Q: Which two chains are involved, and what does the target offer? The target is sialic acid O-acetyltransferase, from Pseudomonadota: MNQQRVIIFGGKGTAINIAEQIEDARLRFGYPMSVVGFAIDESPLNREIAGFSVLCGVKEAWTKYHDTDVKFIFSLYRPDVMMERLTLLRALKIPVIRFANFIHPSAYVSPNVKLGYGNVILSHSCLQHNVSLGNYNIINSHVVIEHETVFQDGSFVAANACVGARVQIGTGSFIGLSATIREDIFIGNYTFIGMGAGVLQSVDNGSVVYGLPARQKG
The binder is a minibinder, and it starts as: DDLLGEDISPEAFLKRFKEAQKQLEDFSGIDWDDDFDDFDPDDEESVFRMQRSLEVLVVSAQGNDELKQTAEELRNAFKSNPKLNRGLRKH

Modelled complex:
Amino acid sequence: MNQQRVIIFGGKGTAINIAEQIEDARLRFGYPMSVVGFAIDESPLNREIAGFSVLCGVKEAWTKYHDTDVKFIFSLYRPDVMMERLTLLRALKIPVIRFANFIHPSAYVSPNVKLGYGNVILSHSCLQHNVSLGNYNIINSHVVIEHETVFQDGSFVAANACVGARVQIGTGSFIGLSATIREDIFIGNYTFIGMGAGVLQSVDNGSVVYGLPARQKG
Amino acid sequence: DDLLGEDISPEAFLKRFKEAQKQLEDFSGIDWDDDFDDFDPDDEESVFRMQRSLEVLVVSAQGNDELKQTAEELRNAFKSNPKLNRGLRKH
Repeated sequence: MNQQRVIIFGGKGTAINIAEQIEDARLRFGYPMSVVGFAIDESPLNREIAGFSVLCGVKEAWTKYHDTDVKFIFSLYRPDVMMERLTLLRALKIPVIRFANFIHPSAYVSPNVKLGYGNVILSHSCLQHNVSLGNYNIINSHVVIEHETVFQDGSFVAANACVGARVQIGTGSFIGLSATIREDIFIGNYTFIGMGAGVLQSVDNGSVVYGLPARQKG
Repeated sequence: DDLLGEDISPEAFLKRFKEAQKQLEDFSGIDWDDDFDDFDPDDEESVFRMQRSLEVLVVSAQGNDELKQTAEELRNAFKSNPKLNRGLRKH
């Protein structure tokens, strides 16, 4: 009956989805995790978002909760400022072991997958043999990550994306809704891959690509 | 709006950019939960962030003709107006 209590940094869109999926996992599958609420810089602090309490600001969460058994999930990602958001995360100086992984029970995660800390894998996603995730990655619903693909830290994969086998994805990259990524290529750090992109070649650090075939335009 | 001429101030540019991001949020359903309040055209890092935000805005606006036009005008104004990108001239 020991449930891991979590606080989610965020309060919109994906953060709400994560909170609701954690509660779904707890109620339907007996998953041993419960949401305490959100940490986000919004006023007033005593309100609720989607039925969950707003507990404190982002920079106050560690001070307020470090001396408890609470763990954290960081979901303050925004596609145009991923580097700034990961810099914020690091500046909070929260020990990495205080970030929880969440895997919705409807997801398939191969027994040989390796996960660091603070990763979120939402409903109906599929992580195949020998996939490896570093820390703080968010894998949205209905994502397929093919075998032997490696993510570093802090990437955001939007719903319905499909990542090919043996892809290497750097830190802080945003992979858009329903994007497809060819096997055996490299996706750099802090890239933006647009919605529906068909990525056929490696993508350099900091690049913004879209379309089919995906290319940097403009 | 046609206020993206060569004399636009950094403050007016930022205001127009924030309006475009608001329209993107309404169009895309993506929740932009950050306040983008610090744009300093003399700071290289700030200018690189704005440049990236404009590229993401242009790509994200595909499929909405009005927003796409606004996004492209903002990007063009940013590239062509020295008052908005002084930080890039450090190199």

A: The site mixes charge with grease. Target residues K12, R78, R85 and K217 are positive, D80 and E84 are negative, and F174, L177, F192, V208 and Y210 are hydrophobic or aromatic. The starting binder sets its acidic loop (D31, D33, D34) near K12, G13 and R85, while helix 2 lays V56 and V59 over F192, V208 and Y210. All of this is computed: the structures and the outcomes are predictions, and no binding has been measured.

Q: The first mutant carries V56L in the middle of helix 2 and K79Q on helix 3. How does it fare?

A: The modelled interaction gets much weaker, so the start remains the current lead. V56 packs against D80 and F192, and the K79 side chain hydrogen-bonds to the backbone of G218. The mutant settles into no reliable pose, so its contacts can't explain the loss or say which substitution matters.

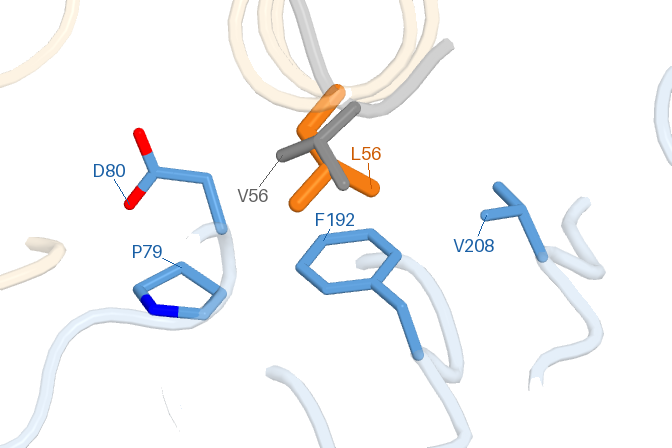
V56L, with the old side chain in gray, the new one in orange and target residues P79, D80, F192 and V208 in blue. Here and below, any dashes link polar atoms that lie close in one sampled model; the text follows the consensus of the predictions, so the two can differ.

Q: What about D1S at the N-terminus with R52I and E55K, both on helix 2?

A: Much weaker again, by prediction, and the lead is kept. D1 has no steady contact to lose. R52 reaches the backbone of Y190 and G206 with side-chain hydrogen bonds, and E55 packs on V208. Isoleucine can't form such bonds, which may contribute, but the mutant has no dependable pose and the substitutions aren't separated.

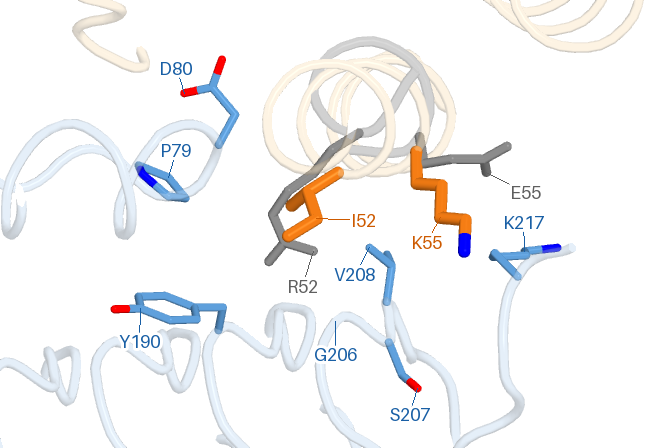
R52I and E55K, with target residues P79, D80, Y190, G206, S207, V208 and K217.

Q: Now helix 1: Q21L and E25D together?

A: This time the modelled interaction gets stronger, and both substitutions are carried forward. The contacts don't show why. Q21 gives up a hydrogen bond to D80, and L21 only skims R78 and D80. E25 had a slight touch on K12, and D25 has no steady contact. Even D34 loses its backbone hydrogen bond to R78 and its salt bridge with R85.

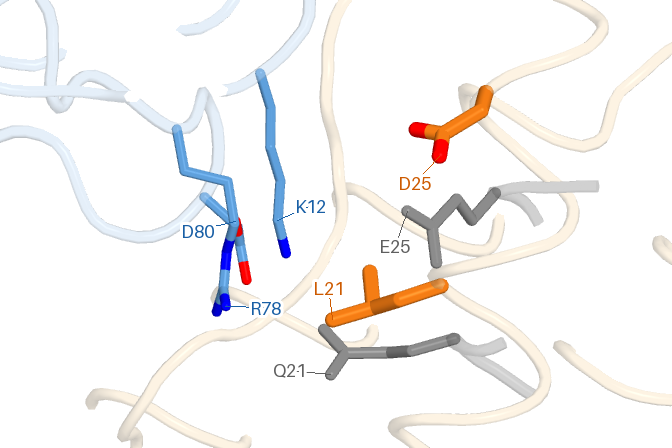
Q21L and E25D, with target residues K12, R78 and D80.

Q: Two phenylalanines come next, W32F in the acidic loop and V56F on helix 2. What happens?

A: The modelled interaction gets much weaker, and the current lead stands. Yet the contacts look fuller on paper: F32 packs on R78, where W32 made only slight contact, and F56 covers P79 as well as D80 and F192. The listed contacts therefore don't account for the drop.

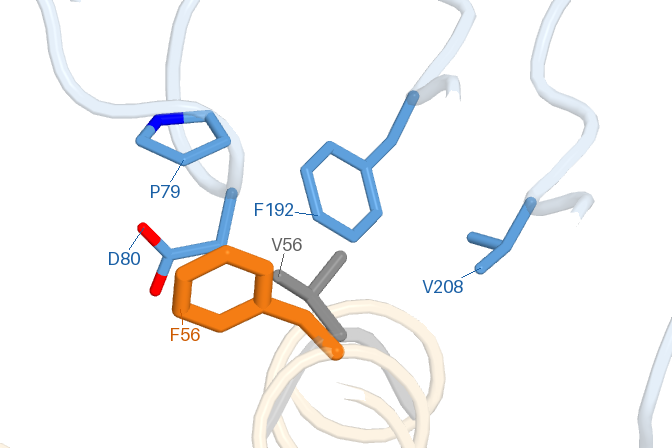
V56F, with target residues P79, D80, F192 and V208.

Q: And a mutant with R52S, E55D and V56D on helix 2, plus Q62E just beyond it?

A: It is predicted to bind much more weakly, and is dropped. In the lead, R52 bonds to the backbone of Y190 and G206, V56 packs on D80 and F192, and Q62 packs on Y210; E55 makes only light contacts. No trustworthy pose remains. One plausible factor is D56, which puts a negative charge beside the target's own D80.

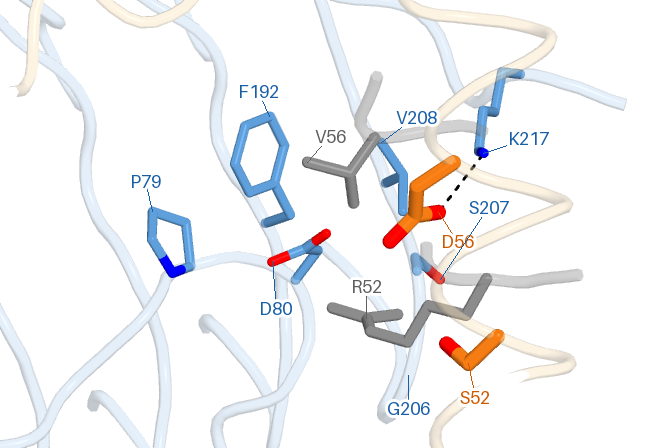
R52S and V56D, with target residues P79, D80, F192, G206, S207, V208 and K217.

Q: Consider D35K and F36Y in the loop, with S53R on helix 2.

A: There is no real change in the modelled interaction, so the lead is kept. K35 gains a salt bridge with the target's D41, Y36 hydrogen-bonds to D41 and packs on K59 and L88, and R53 pairs with D80. Against that, R53 sits near the like-charged R78, and D31 and R49 lose their packing on K12 and E84. Gains and losses may roughly cancel.

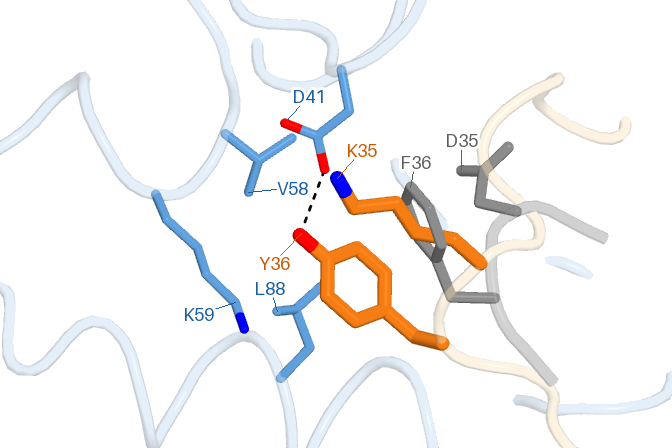
D35K and F36Y, the old binder laid onto the new pose, with target residues D41, V58, K59 and L88.

Q: What do L21Y on helix 1 and R52Y and V59Q on helix 2 do?

A: They leave the modelled interaction much weaker, and the lead is unchanged. V59 packs on F192, V208 and Y210, a greasy patch where glutamine is probably a poor match. R52's bonds to the backbone of Y190 and G206 are also at stake, while L21 touches little. Without a reliable pose, the blame can't be divided.

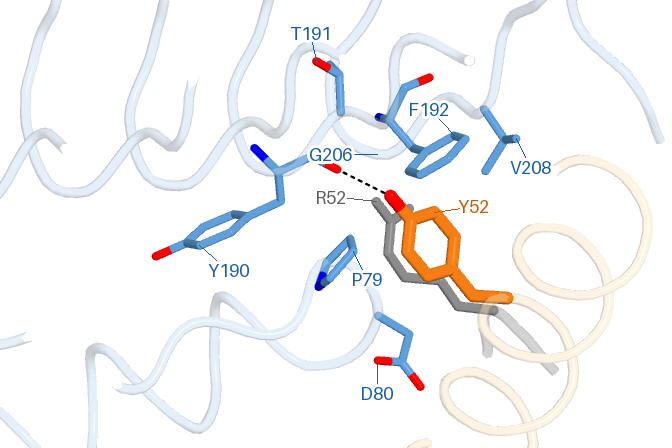
R52Y, with target residues P79, D80, Y190, T191, F192, G206 and V208.

Q: How about W32I and F36Q in the loop, R52N on helix 2 and Q62T after it?

A: Weaker, according to the model, and not adopted. The binder shifts on the target. N52 loses R52's backbone bonds to Y190 and G206, and V59 no longer packs on F192. Other positions cope: I32 still grazes R78, T62 still packs on Y210, and Q36 bonds to D41. The shorter asparagine may simply not reach, though the shift clouds any single cause.

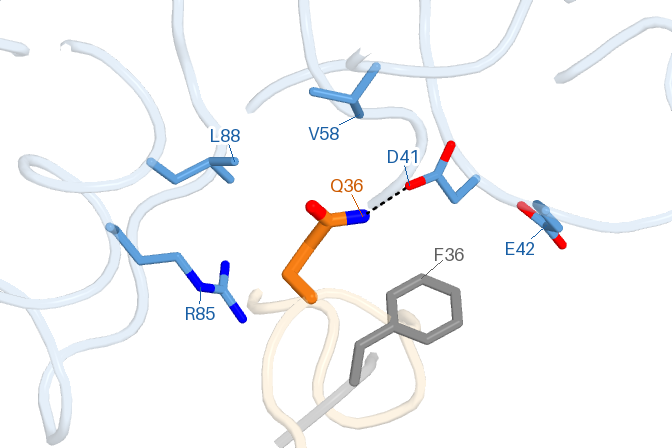
F36Q, with target residues D41, E42, V58, R85 and L88.

Q: Next, P10V on helix 1, R49S and E55K on helix 2, and R75E on helix 3?

A: The modelled interaction gets stronger, and all four substitutions join the current lead. E75 forms a salt bridge with K217, where R75 only brushed G218; opposite charges probably suit each other better there. K55 packs on K217, as does V58, and S49 keeps a hydrogen bond to E84 although R49's salt bridge is gone. Residue 10 touches nothing before or after. The gain belongs to the group.

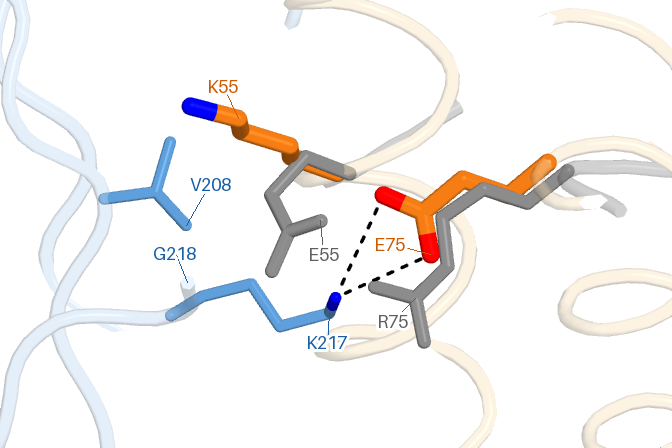
E55K and R75E, with target residues V208, K217 and G218.

Q: From that lead, F17H and L21I on helix 1 and D35E in the loop?

A: The prediction falls to much weaker, and the lead holds. This is hard to explain: F17 and L21 make only slight contact with D80 and R78, and D35 has no steady contact at all. The mutant finds no dependable pose, so nothing shows which substitution does the damage.

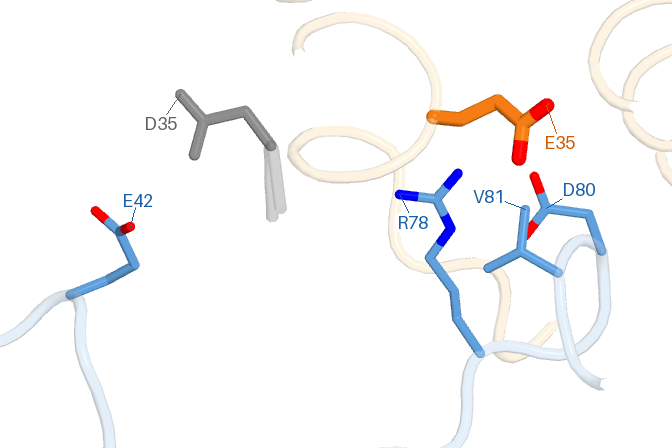
D35E, the mutant laid onto the earlier design's pose, with target residues E42, R78, D80 and V81.

Q: And F36L in the loop with K55Q on helix 2?

A: The modelled interaction stays about level, so neither is carried forward. L36 packs on R85, where F36 had no steady contact, and D33 adds a backbone hydrogen bond to R85. Q55 still packs on K217, so the positive charge at 55 is perhaps not essential to that contact.

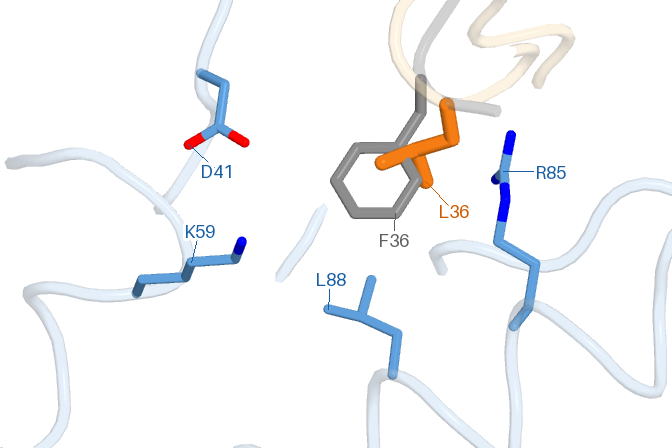
F36L, with target residues D41, K59, R85 and L88.

Q: Then I30L and W32H in the loop, with R52E on helix 2?

A: Weaker by prediction, and the lead remains. W32 packs on R78 and P79, but H32 keeps no steady contact. I30 leaves P79 and F174, and L30 packs on R78 instead. E52 loses the bonds to the backbone of Y190 and G206. The smaller, more polar histidine likely covers less surface, but three substitutions share this result.

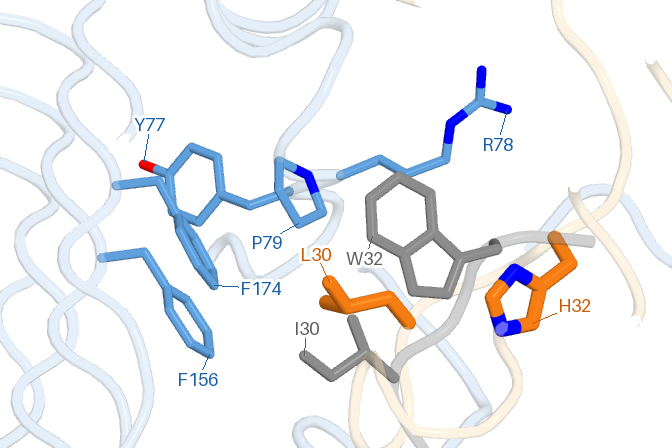
I30L and W32H, the old binder laid onto the new pose, with target residues Y77, R78, P79, F156 and F174.

Q: What of S28L at the end of helix 1, D35E and F36V in the loop, and K79Q on helix 3?

A: Nothing much changes in the modelled interaction, and the lead is kept. These residues do little in the lead: S28 grazes L177, D35 and F36 lack steady contacts, and K79 merely sits near the like-charged K217. E35 adds only a light touch on R78 and R85. With so little at stake, a flat result is unsurprising.

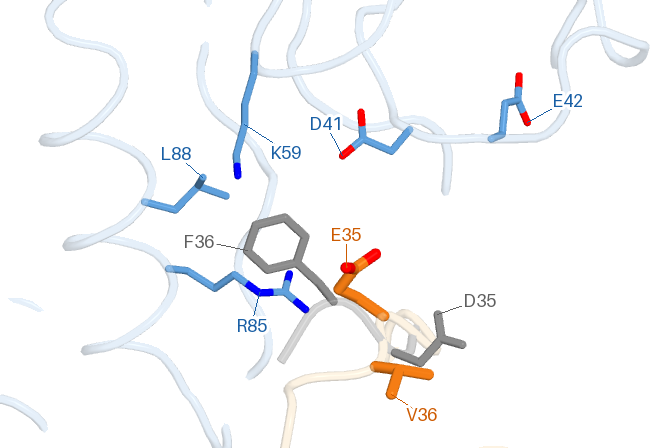
D35E and F36V, with target residues D41, E42, K59, R85 and L88.

Q: F17R on helix 1, again with F36V?

A: The modelled interaction is about as strong as before, and the lead stands. R17 forms a salt bridge with D80 but lies close to the like-charged R78, which may offset the benefit. V56 gains packing on P79, I30 loses F174, and residue 36 still makes no steady contact.

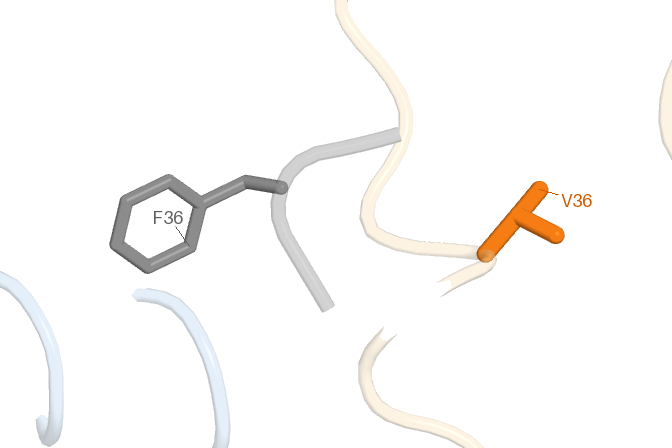
F36V, the old binder laid onto the new pose; no target residue is close enough to be drawn.

Q: Now D1S at the N-terminus, with D35I and D37E in the loop?

A: The modelled interaction gets stronger, and all three substitutions enter the current lead. None of the old residues has a steady contact. I35 packs on I40, and its backbone hydrogen-bonds to R78 and R85. E37 packs on V81, E84 and R85 and forms a salt bridge with R85. A greasy side chain facing I40 and an acid facing R85 are plausible matches. S1 touches nothing, but the three aren't tested apart.

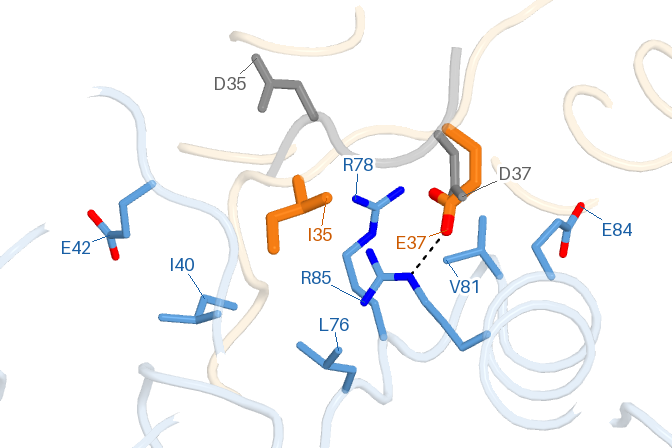
D35I and D37E, with target residues I40, E42, L76, R78, V81, E84 and R85.

Q: I30M and D31K in the loop, V59A on helix 2 and K79R on helix 3?

A: Much weaker in the model, so the lead is untouched. The pose shifts. K31 loses D31's bonds to the backbone of G13 and T14, A59 drops V208 and K217, and M30 trades F174 and L177 for P79. D33's salt bridge with R85 and I35's backbone bonds vanish too. A lysine near K12 and R78 is probably unwelcome, though it isn't isolated.

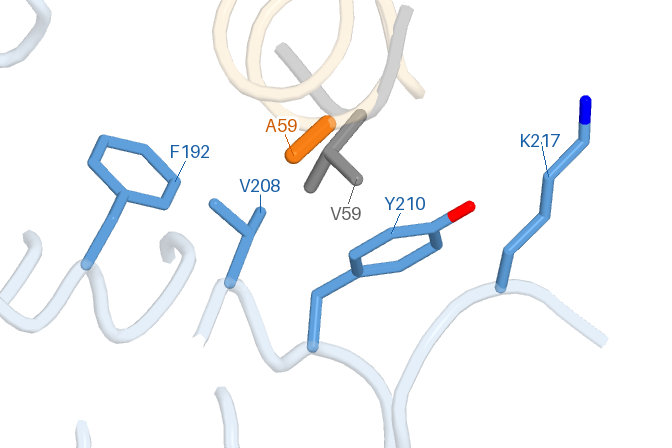
V59A, with target residues F192, V208, Y210 and K217.

Q: F17H on helix 1, D33N in the loop, and K55Q and V59A on helix 2?

A: The modelled interaction gets much weaker, and the lead remains. D33 holds salt bridges with R78 and R85, which uncharged asparagine can't form; that may be part of the loss. V59 also packs on F192, V208, Y210 and K217, and alanine offers less to pack with. No reliable pose survives to weigh them.

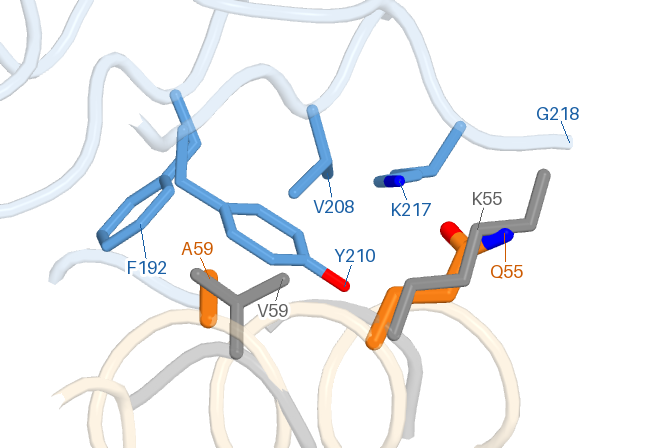
V59A and K55Q, with target residues F192, V208, Y210, K217 and G218.

Q: And L21Q on helix 1 with Q51E and R52I on helix 2?

A: No real difference in the modelled interaction, so the lead is retained. The pose shifts and contacts are exchanged. Q21 bonds to D80, I52 packs on G206, D25 pairs with R78, and W32 moves onto F156 and F174. In return, D31 loses G13 and D33 loses R85. R52 makes only light contacts in this lead, which may be why isoleucine is tolerated.

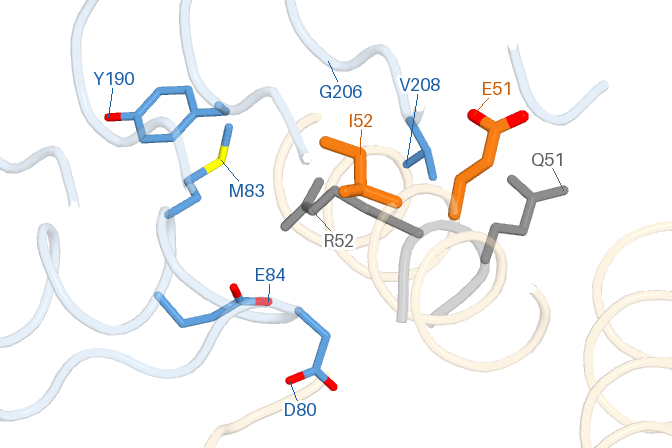
R52I and Q51E, with target residues D80, M83, E84, Y190, G206 and V208.

Q: Which design is the best overall, then?

A: It is the lead that gained D1S, D35I and D37E, on top of Q21L, E25D, P10V, R49S, E55K and R75E. Its modelled interaction is much stronger than the start's, and its predicted interface is confident. The full sequence is: SDLLGEDISVEAFLKRFKEALKQLDDFSGIDWDDIFEDFDPDDEESVFSMQRSLKVLVVSAQGNDELKQTAEELENAFKSNPKLNRGLRKH

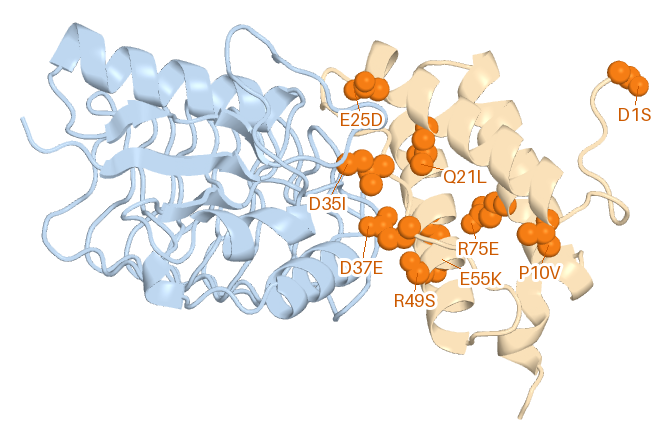
The whole final complex, with the target in pale blue, the binder in pale orange and the side chains that differ from the start as orange spheres.

Q: What does this target want from a binder?

A: The predictions favor an acidic loop against the target's positive residues: D31 at G13 and T14, D34 at K12, D33 at R78 and R85, and E37 at R85. Mutants that lose the acid at 31 or 33 do much worse, though always alongside other substitutions. Within that loop, I30 and W32 supply bulk over F174, L177, R78 and P79, and I35 meets I40.

On helix 2, valine looks best at 56 and 59, against D80, F192, V208 and Y210. Every mutant altering either one is much weaker, whether the new residue is larger, smaller or polar, but none tests it alone. S53 and S49 bond to D80 and E84, and E75 on helix 3 suits K217.

Other positions are more forgiving. Residue 36 accepts several side chains, and 55 takes lysine or glutamine in some settings. R52 seems to matter less in the final design than in earlier ones, and K79Q is harmless in one later mutant. What to avoid, as far as these predictions go, is a positive charge at 31, a lost acid at 33, and trimmed or polar side chains at 32, 56 and 59.